A helical minibinder against an Aeromonas substrate-binding protein

The target is a periplasmic substrate-binding protein from Aeromonas, and the chain considered here may be a single domain of it.

Target sequence: MLGLLLLLQSFSSLDKVDNNDIVFYSEQHLPLNGIGADGKPTGFAVETLFLIMKRMGYQEPKIHFLSWADSWYFATQRPNAVLFSTAKTKNRESLFKWACAITTSKISLLSNKDIYIESLKDLHKYKIGVIKADAGEQILLNYNVPTENLYQVSQGEQLIKQLLKNRTDMIAYNESVFNYVNKGVRYKVDGVKSIITLANIPTCFAFNKSVPIKFYKNFVSSFSYVQKTEEYLALKKEYGL

The site is largely helical. One side presents the aromatic residues Trp72, Tyr73 and Phe74, with Ser67, Asp70, Gln77 and Asn91 nearby. The other is a more polar surface that includes Glu137, Gln138, Leu141, Asn142, Thr147 and Gln152. The binder has 73 residues and initially lays its second helix across the aromatic side and its fourth against the polar side.

Starting binder sequence: MDFKEILEDVKGKPPGYIEATVSFIKDHADKMSKEEVEELLELLKELKKKKPEMSGEFKSLEKTFKNRLKELE

Here is the predicted structure of the unmutated complex.
Amino acid sequence: MLGLLLLLQSFSSLDKVDNNDIVFYSEQHLPLNGIGADGKPTGFAVETLFLIMKRMGYQEPKIHFLSWADSWYFATQRPNAVLFSTAKTKNRESLFKWACAITTSKISLLSNKDIYIESLKDLHKYKIGVIKADAGEQILLNYNVPTENLYQVSQGEQLIKQLLKNRTDMIAYNESVFNYVNKGVRYKVDGVKSIITLANIPTCFAFNKSVPIKFYKNFVSSFSYVQKTEEYLALKKEYGL
Amino acid sequence: MDFKEILEDVKGKPPGYIEATVSFIKDHADKMSKEEVEELLELLKELKKKKPEMSGEFKSLEKTFKNRLKELE
């Protein structure tokens, strides 16, 4: 009797990956993910992650909210790391195992000024605000936009502040994130519109290839299941998705 | 943290690793000494020659370093 219970307990422990070994990384980037006003993890991607992990039989995971650049780099370097709310770009595709899509990111050039872009060559005329290492910067670099035209900042609030102060002519940013951040600043920029859409990119969970395949497959399966639930559909409606 | 070693590690790496490494170094540039930045700028000259397809990434990092040098004047 005692020996059989020990075998069952040992077998159960071997079948389940320890949640403490899997580490989740992202940035402060509401409405998708970050720390809310109550000091708790929140956002559409965080709540989606919690539904997936609950379906898998895990407690709410520990999430490290770091700068995007740190989160991205550590996810390429550290075993059992999962980067989430990651744009699945062509250059990133081979780095990770992917579970998609949390949402589709619409990355645009945004401005409150009367600007007309006929071709990518026109961009050399303008000062463009970017977040360091964000998808907007990467897309513009891939289009060979001159680096002297790219005005790097670390935070979305800084992008908005620079645009308001006419330090930049446009910003390259996720449209839904812009709308969220601009609502939260003291002196918002009025009349901002999309000048040109740079990309529509799926935003996903990106698994370091060291993450055990059994955990990854269960996560993908659970994500697919969760997306069909009434709880998830209500969550999407709450975030306007 | 040895940023010269980190940047040299991009040799033989795919574009996505180079992007992640460049983004990491950019985010930490504000803490670098003049000597460290100058050493990294010399390494960037070599990398631009060896990987011209990543020239935009290296030029962007170069801009970050030149801005850092101005801060240190």

All structures and binding effects described here are computational predictions, not experimental measurements. Each candidate is made from, and compared with, the best design so far, called the parent. Changes always refer to binder residues.

The first candidate, Lys51Gln/Lys63Arg, is more likely to bind, by the model, and becomes the parent. Position 51 lies in a loop and has no steady contact with the target as either residue. In the fourth helix, Lys63 rests on the target's Thr147 and hydrogen bonds to the backbone of Thr147 and Leu150, whereas Arg63 only grazes Thr147 and Glu148. Elsewhere, the binder's Gly16 gains a backbone-to-backbone hydrogen bond with the target's Asn91, and its Tyr17 gains a hydrogen bond to Gln77. The benefit may come from this better seating of the second helix, but neither change can be credited alone.

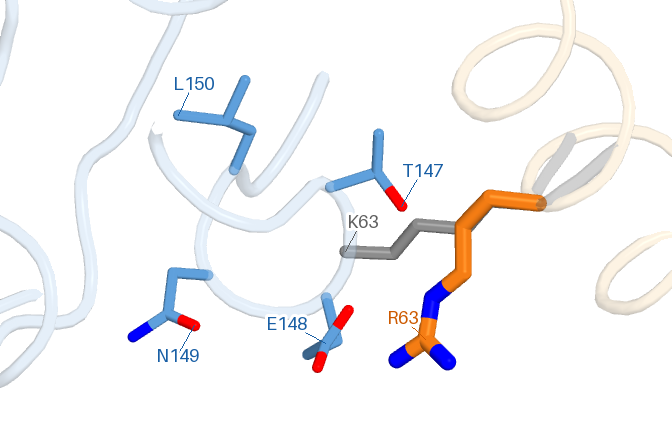
Lys63Arg beside the target's Thr147, Glu148, Asn149 and Leu150, with the old side chain in gray, the new one in orange and target residues in blue. Throughout, dashed lines are the polar contacts of just the one model drawn; a bond that most other predictions lack is treated as absent in the text.

Thr64Tyr weakens the modelled interaction and is set aside. Thr64, in the fourth helix, hydrogen bonds to the target's Gln152, while the much larger tyrosine hardly reaches that residue. A new salt bridge between the binder's Asp27 and the target's Lys132 does not compensate. The ring seems a poor fit for this polar edge.

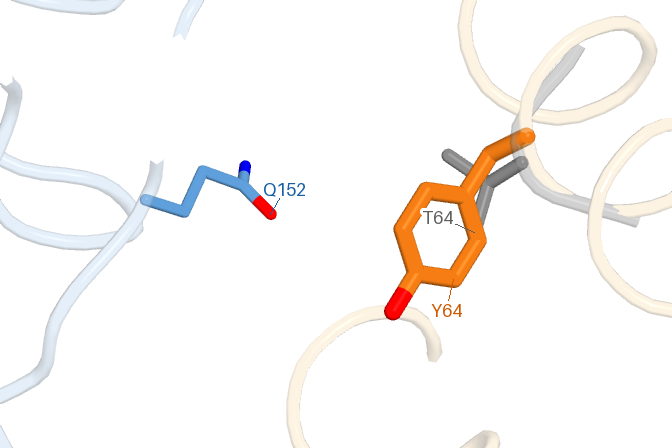
Thr64Tyr near the target's Gln152, with the old binder laid onto the new pose.

With Glu19Ser, the design ranks far worse, and the parent stands. Glu19, in the second helix, lies against the target's Trp72 and Asn91 and hydrogen bonds to the latter. Serine is probably too short to cover the tryptophan ring and reach the asparagine. The model finds no reliable placement for this candidate, so its contacts cannot be described.

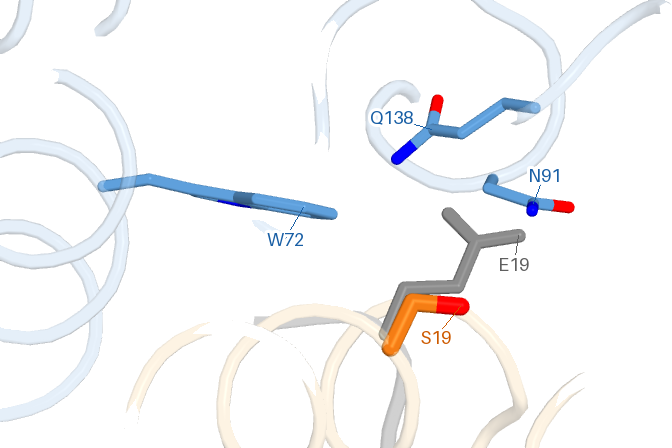
Glu19Ser with the target's Trp72, Asn91 and Gln138.

Glu19Lys is strongly disfavored by the calculation and is also dropped. Lysine has the length to lie along the target's Trp72, but it reverses the charge and cannot accept a hydrogen bond from Asn91 as glutamate can. Again no dependable pose emerges. Length alone is evidently insufficient, and a positive tip may be unwelcome here.

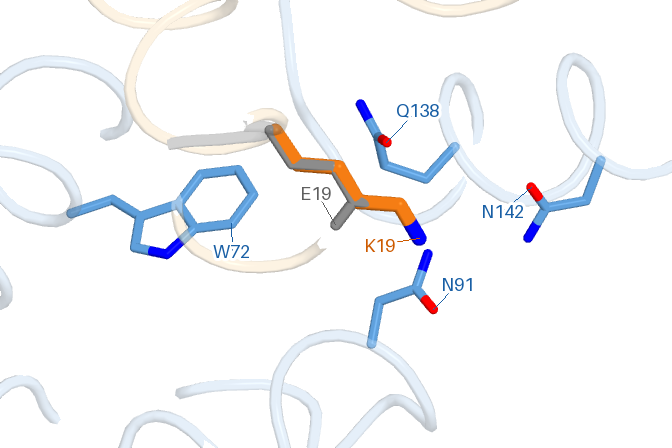
Glu19Lys laid onto the parent's pose, with the target's Trp72, Asn91, Gln138 and Asn142.

Tyr17Glu, near the start of the second helix, is predicted to destabilize the complex greatly and is not kept. Glutamate preserves the hydrogen bond to the target's Gln77, but the neighboring binder residues suffer: Pro15 no longer rests on Asn91, and Gly16 loses its backbone bond to it. This suggests that the aromatic ring helps seat the end of the helix, a role that the hydrogen bond alone cannot fill.

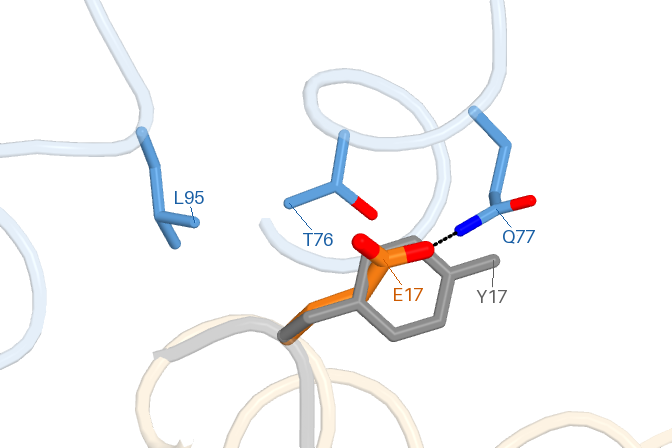
Tyr17Glu with the target's Thr76, Gln77 and Leu95.

Ile6Val, in the first helix, leaves the ranking essentially unchanged, and the parent is retained. Isoleucine makes only glancing contact with the target's Tyr73, and the smaller valine settles against that ring. Either branched hydrocarbon appears adequate at this peripheral position.

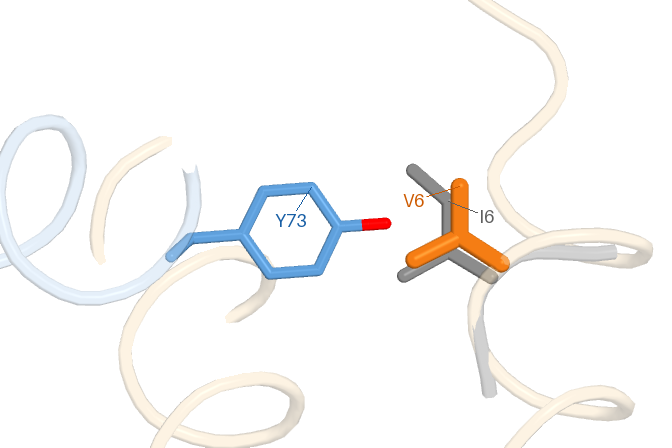
Ile6Val beside the target's Tyr73.

The modelled interaction gets stronger with Asp27Glu, which is carried forward. Asp27, in the second helix, hydrogen bonds to the target's Ser67 and lies against Ala69, but its negative charge sits close to that of the target's Asp70. Glutamate keeps the Ser67 and Ala69 contacts without the close approach of like charges. Its extra methylene group presumably lets the carboxylate move away from the repulsion.

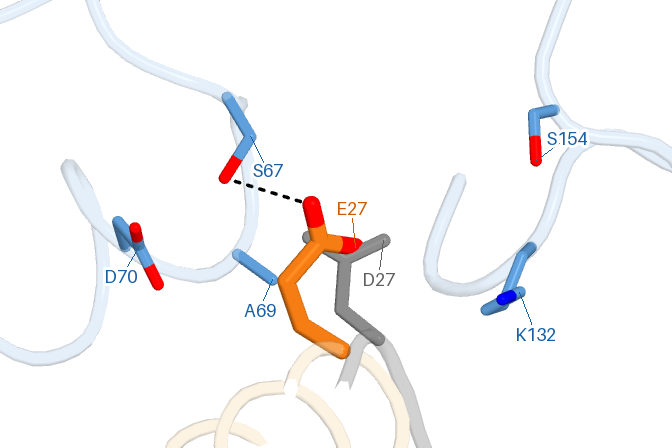
Asp27Glu with the target's Ser67, Ala69, Asp70, Lys132 and Ser154.

Tyr17Glu, made now in this new parent, ranks far worse and is discarded. Here the tyrosine both bonds to the target's Gln77 and leans on Leu95, and glutamate retains only the bond. The binder's Pro15 and Gly16 once more lose their hold on Asn91, which outweighs any help from Ile6 meeting Tyr73. The same pattern in a second background supports a structural role for the ring.

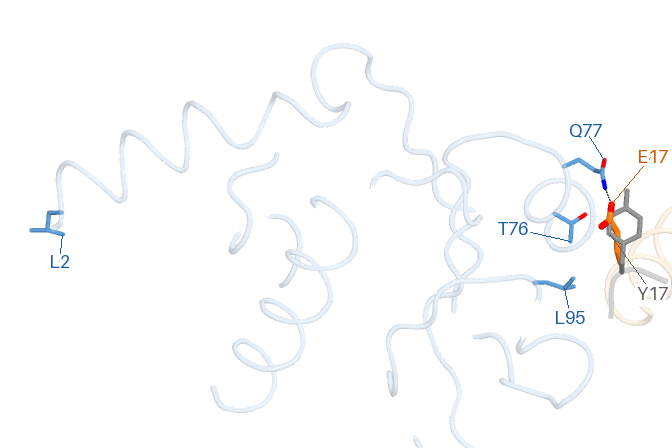
Tyr17Glu with the target's Leu2, Thr76, Gln77 and Leu95.

Glu19Met is neither favored nor disfavored by the calculation, so glutamate stays. Methionine covers the same target residues, Trp72, Asn91 and Gln138, without the hydrogen bond to Asn91. The binder's Ile6 gains contact with Tyr73, while Pro15, Tyr17 and Ser23 slip off Asn91, Leu95 and Trp72, respectively. Neither the negative charge nor the hydrogen bond is therefore indispensable at position 19. Taken with serine and lysine, the result points to a need for a long side chain without positive charge.

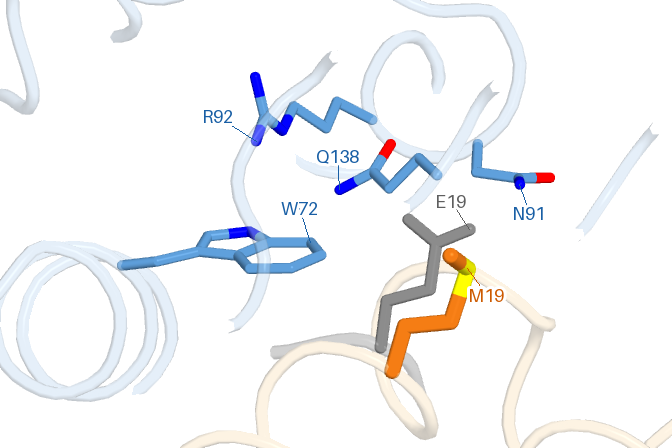
Glu19Met with the target's Trp72, Asn91, Arg92 and Gln138.

A candidate bearing Pro15Asp is less likely to bind, by the model, and is not adopted. Both residues sit at the start of the second helix and touch the target's Asn91, so the contacts do not explain the loss. Proline's rigid ring may help fix the backbone at this turn.

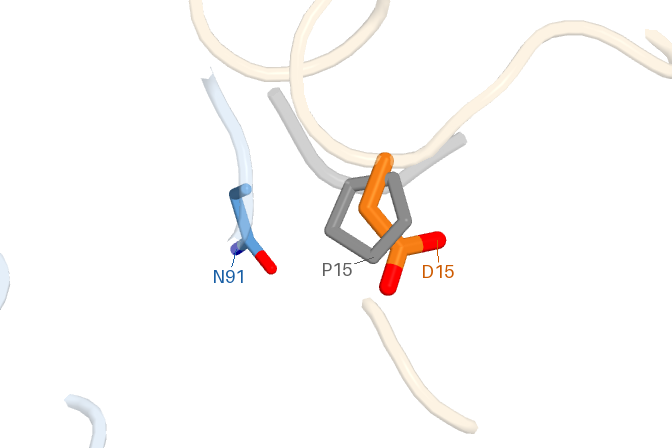
Pro15Asp beside the target's Asn91.

Lys26Glu is predicted to destabilize the complex, leaving the parent in place. From the second helix, Lys26 forms a salt bridge with the target's Glu137, whereas glutamate finds no lasting partner. The likely cause is the exchange of an attractive charge pair for a negative group near an acidic target residue.

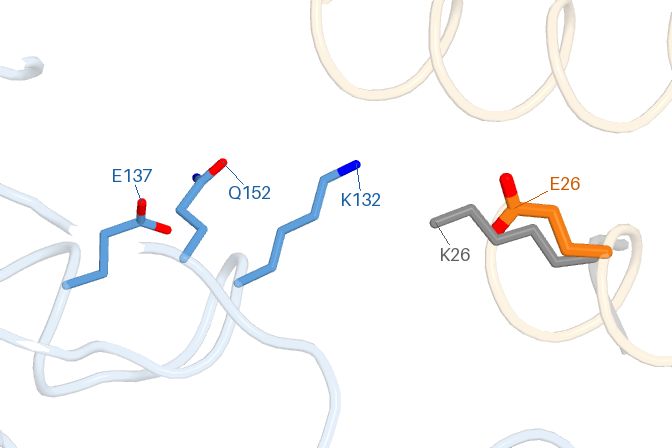
Lys26Glu with the target's Lys132, Glu137 and Gln152.

The double change Phe24Tyr/Arg63Tyr ranks about level with the parent and is not carried forward. In the second helix, tyrosine at 24 nestles against the target's Asp70, Tyr73 and Phe74 just as phenylalanine does. Arg63, which in this parent hydrogen bonds to the backbone of the target's Leu150, gives way to a tyrosine that merely brushes Thr147. The binder's Ile6 also gains contact with Tyr73. Both changes may be tolerated, although opposing effects could be cancelling.

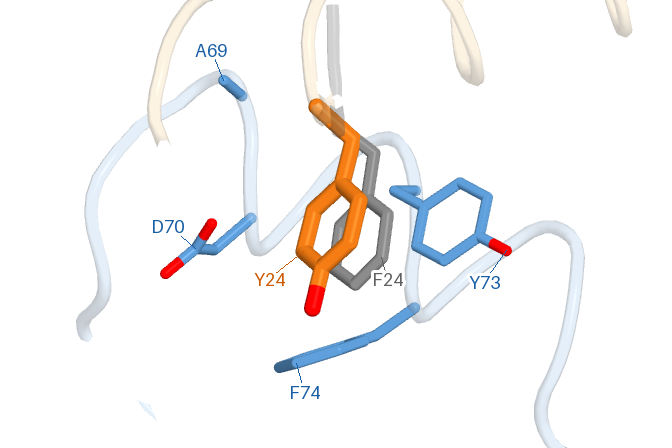
Phe24Tyr with the target's Ala69, Asp70, Tyr73 and Phe74.

Arg63Ile is disfavored by the calculation, and arginine remains. Isoleucine gives up the hydrogen bond to the target's Leu150 backbone and instead lies against Thr147, Leu150 and Gln152, while the backbone of the binder's Ser60 gains a bond to Gln152. Added contact is thus no guarantee of a better prediction. Lysine, arginine and tyrosine all have polar tips, and a purely nonpolar, branched residue may suit this surface less well.

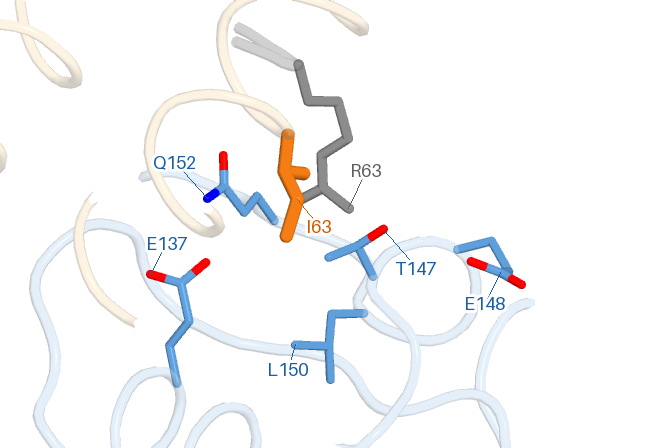
Arg63Ile with the target's Glu137, Thr147, Glu148, Leu150 and Gln152.

Glu57Gln, in the fourth helix, is predicted to stabilize the complex and gives the next parent. Glutamate hydrogen bonds to the target's Gln138. Glutamine keeps that bond, adds one to Asn142 and rests on Leu141. An amide can both donate and accept hydrogen bonds, and it should cost less than a carboxylate to shield from water beside a leucine. Other binder residues gain too: Glu19 bonds to Asn142, Ser23 bonds to Gln138, and Ile6 meets Tyr73.

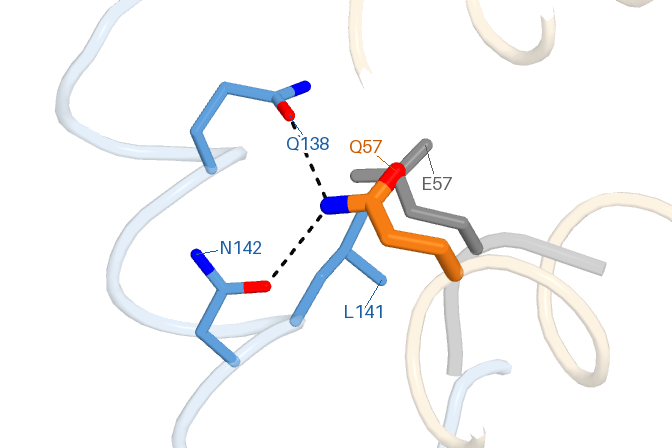
Glu57Gln with the target's Gln138, Leu141 and Asn142.

Thr64Asp makes no appreciable difference to the modelled interaction and is passed over. In this parent the threonine has no steady contact with the target, and aspartate only skims Gln152. Position 64 appears to contribute little here, accepting either small polar residue although the bulky tyrosine fares worse in an earlier parent.

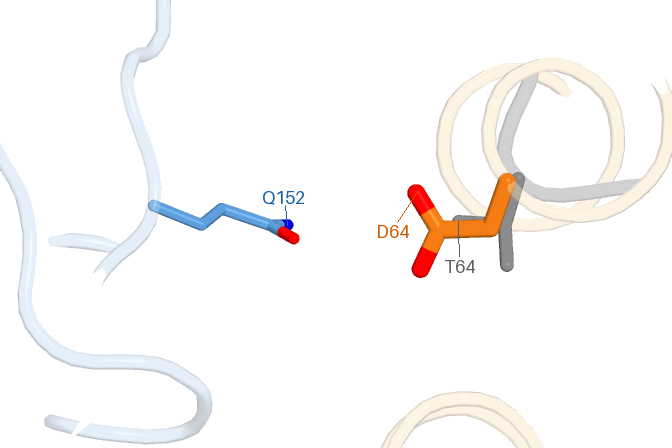
Thr64Asp near the target's Gln152.

With Glu27Asn, the design ranks better and replaces the parent. Asparagine preserves the hydrogen bond to the target's Ser67 and the contact with Ala69, and adds a hydrogen bond to Asp70. The series at this position has a plausible reading: aspartate crowds the target's negative charge, glutamate avoids it, and asparagine, shaped like aspartate but neutral, donates a hydrogen bond to it.

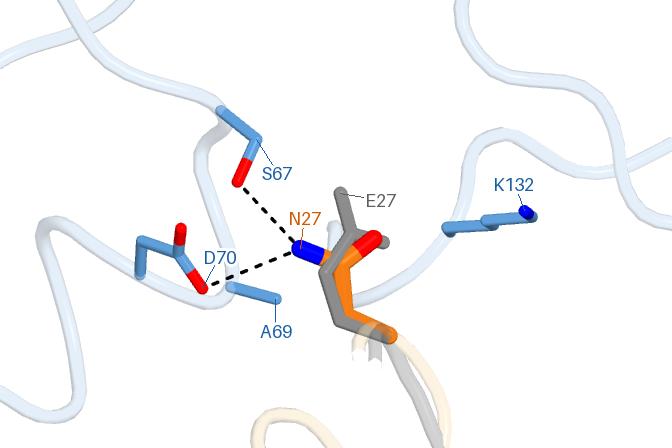
Glu27Asn with the target's Ser67, Ala69, Asp70 and Lys132.

Glu19Asp makes the design much less likely to bind, by the model, and is rejected. Glutamate lies against the target's Trp72 and Asn91 and hydrogen bonds to Asn91 and Asn142. Aspartate still touches Trp72 and bonds to Asn91, but it no longer lies along the asparagine, and it trades Asn142 for Gln138. The binder's Pro15 and Tyr17 lose contact with Asn91 and Thr76, and Ser23 loses its bond to Gln138. Since the charge is unchanged, the shorter reach probably unsettles the helix, consistent with methionine being tolerated and serine not.

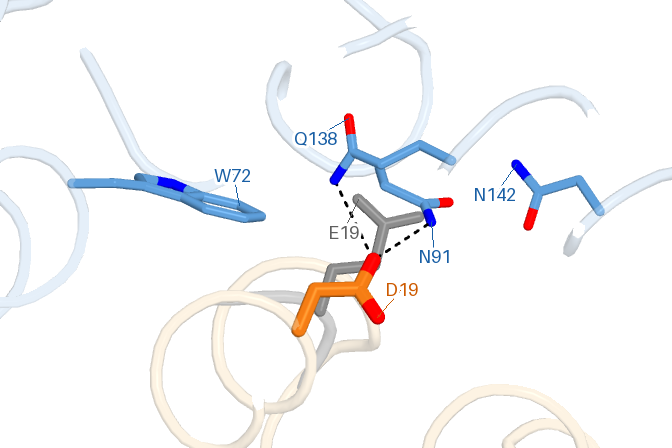
Glu19Asp with the target's Trp72, Asn91, Gln138 and Asn142.

The best design overall is the Glu27Asn candidate, which differs from the start by Asp27Asn/Lys51Gln/Glu57Gln/Lys63Arg. It ranks far better than the starting binder, and its interface is predicted with confidence.

Final binder sequence: MDFKEILEDVKGKPPGYIEATVSFIKNHADKMSKEEVEELLELLKELKKKQPEMSGQFKSLERTFKNRLKELE

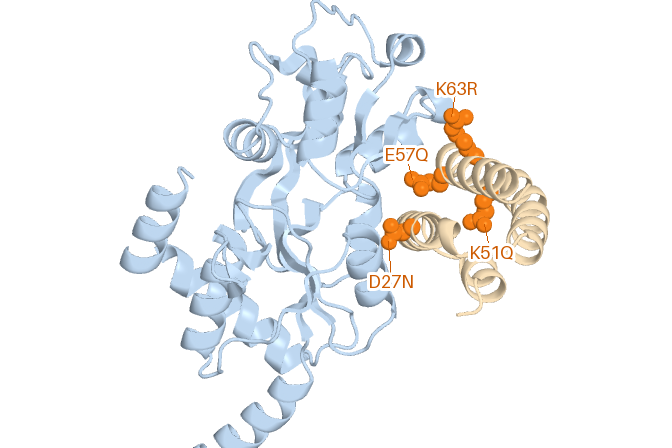
The whole final complex, with the target in pale blue, the binder in pale orange and the side chains that differ from the start as orange spheres.

Against this target, the predictions favor an interface carried chiefly by the binder's second helix. Pro15 and the Gly16 backbone meet the target's Asn91, and Tyr17 supplies a ring beside Thr76 and Gln77. Position 19 calls for a long side chain, glutamate or methionine, across Trp72. An aromatic residue at 24 lies against Tyr73 and Phe74, and a positive one at 26 pairs with Glu137. Neutral amides are preferred to acids at 27, facing the target's Ser67 and Asp70, and at 57 in the fourth helix, facing Gln138, Leu141 and Asn142. Position 63 seems best served by a large, polar-tipped residue, 64 by a small polar one, and 6 by either isoleucine or valine.

The calculations advise against short or positively charged side chains at 19 and against glutamate in place of the ring at 17, which bring the largest predicted losses. They also disfavor acids at 15 and 26, a negative charge close to the target's Asp70, isoleucine at 63 and tyrosine at 64.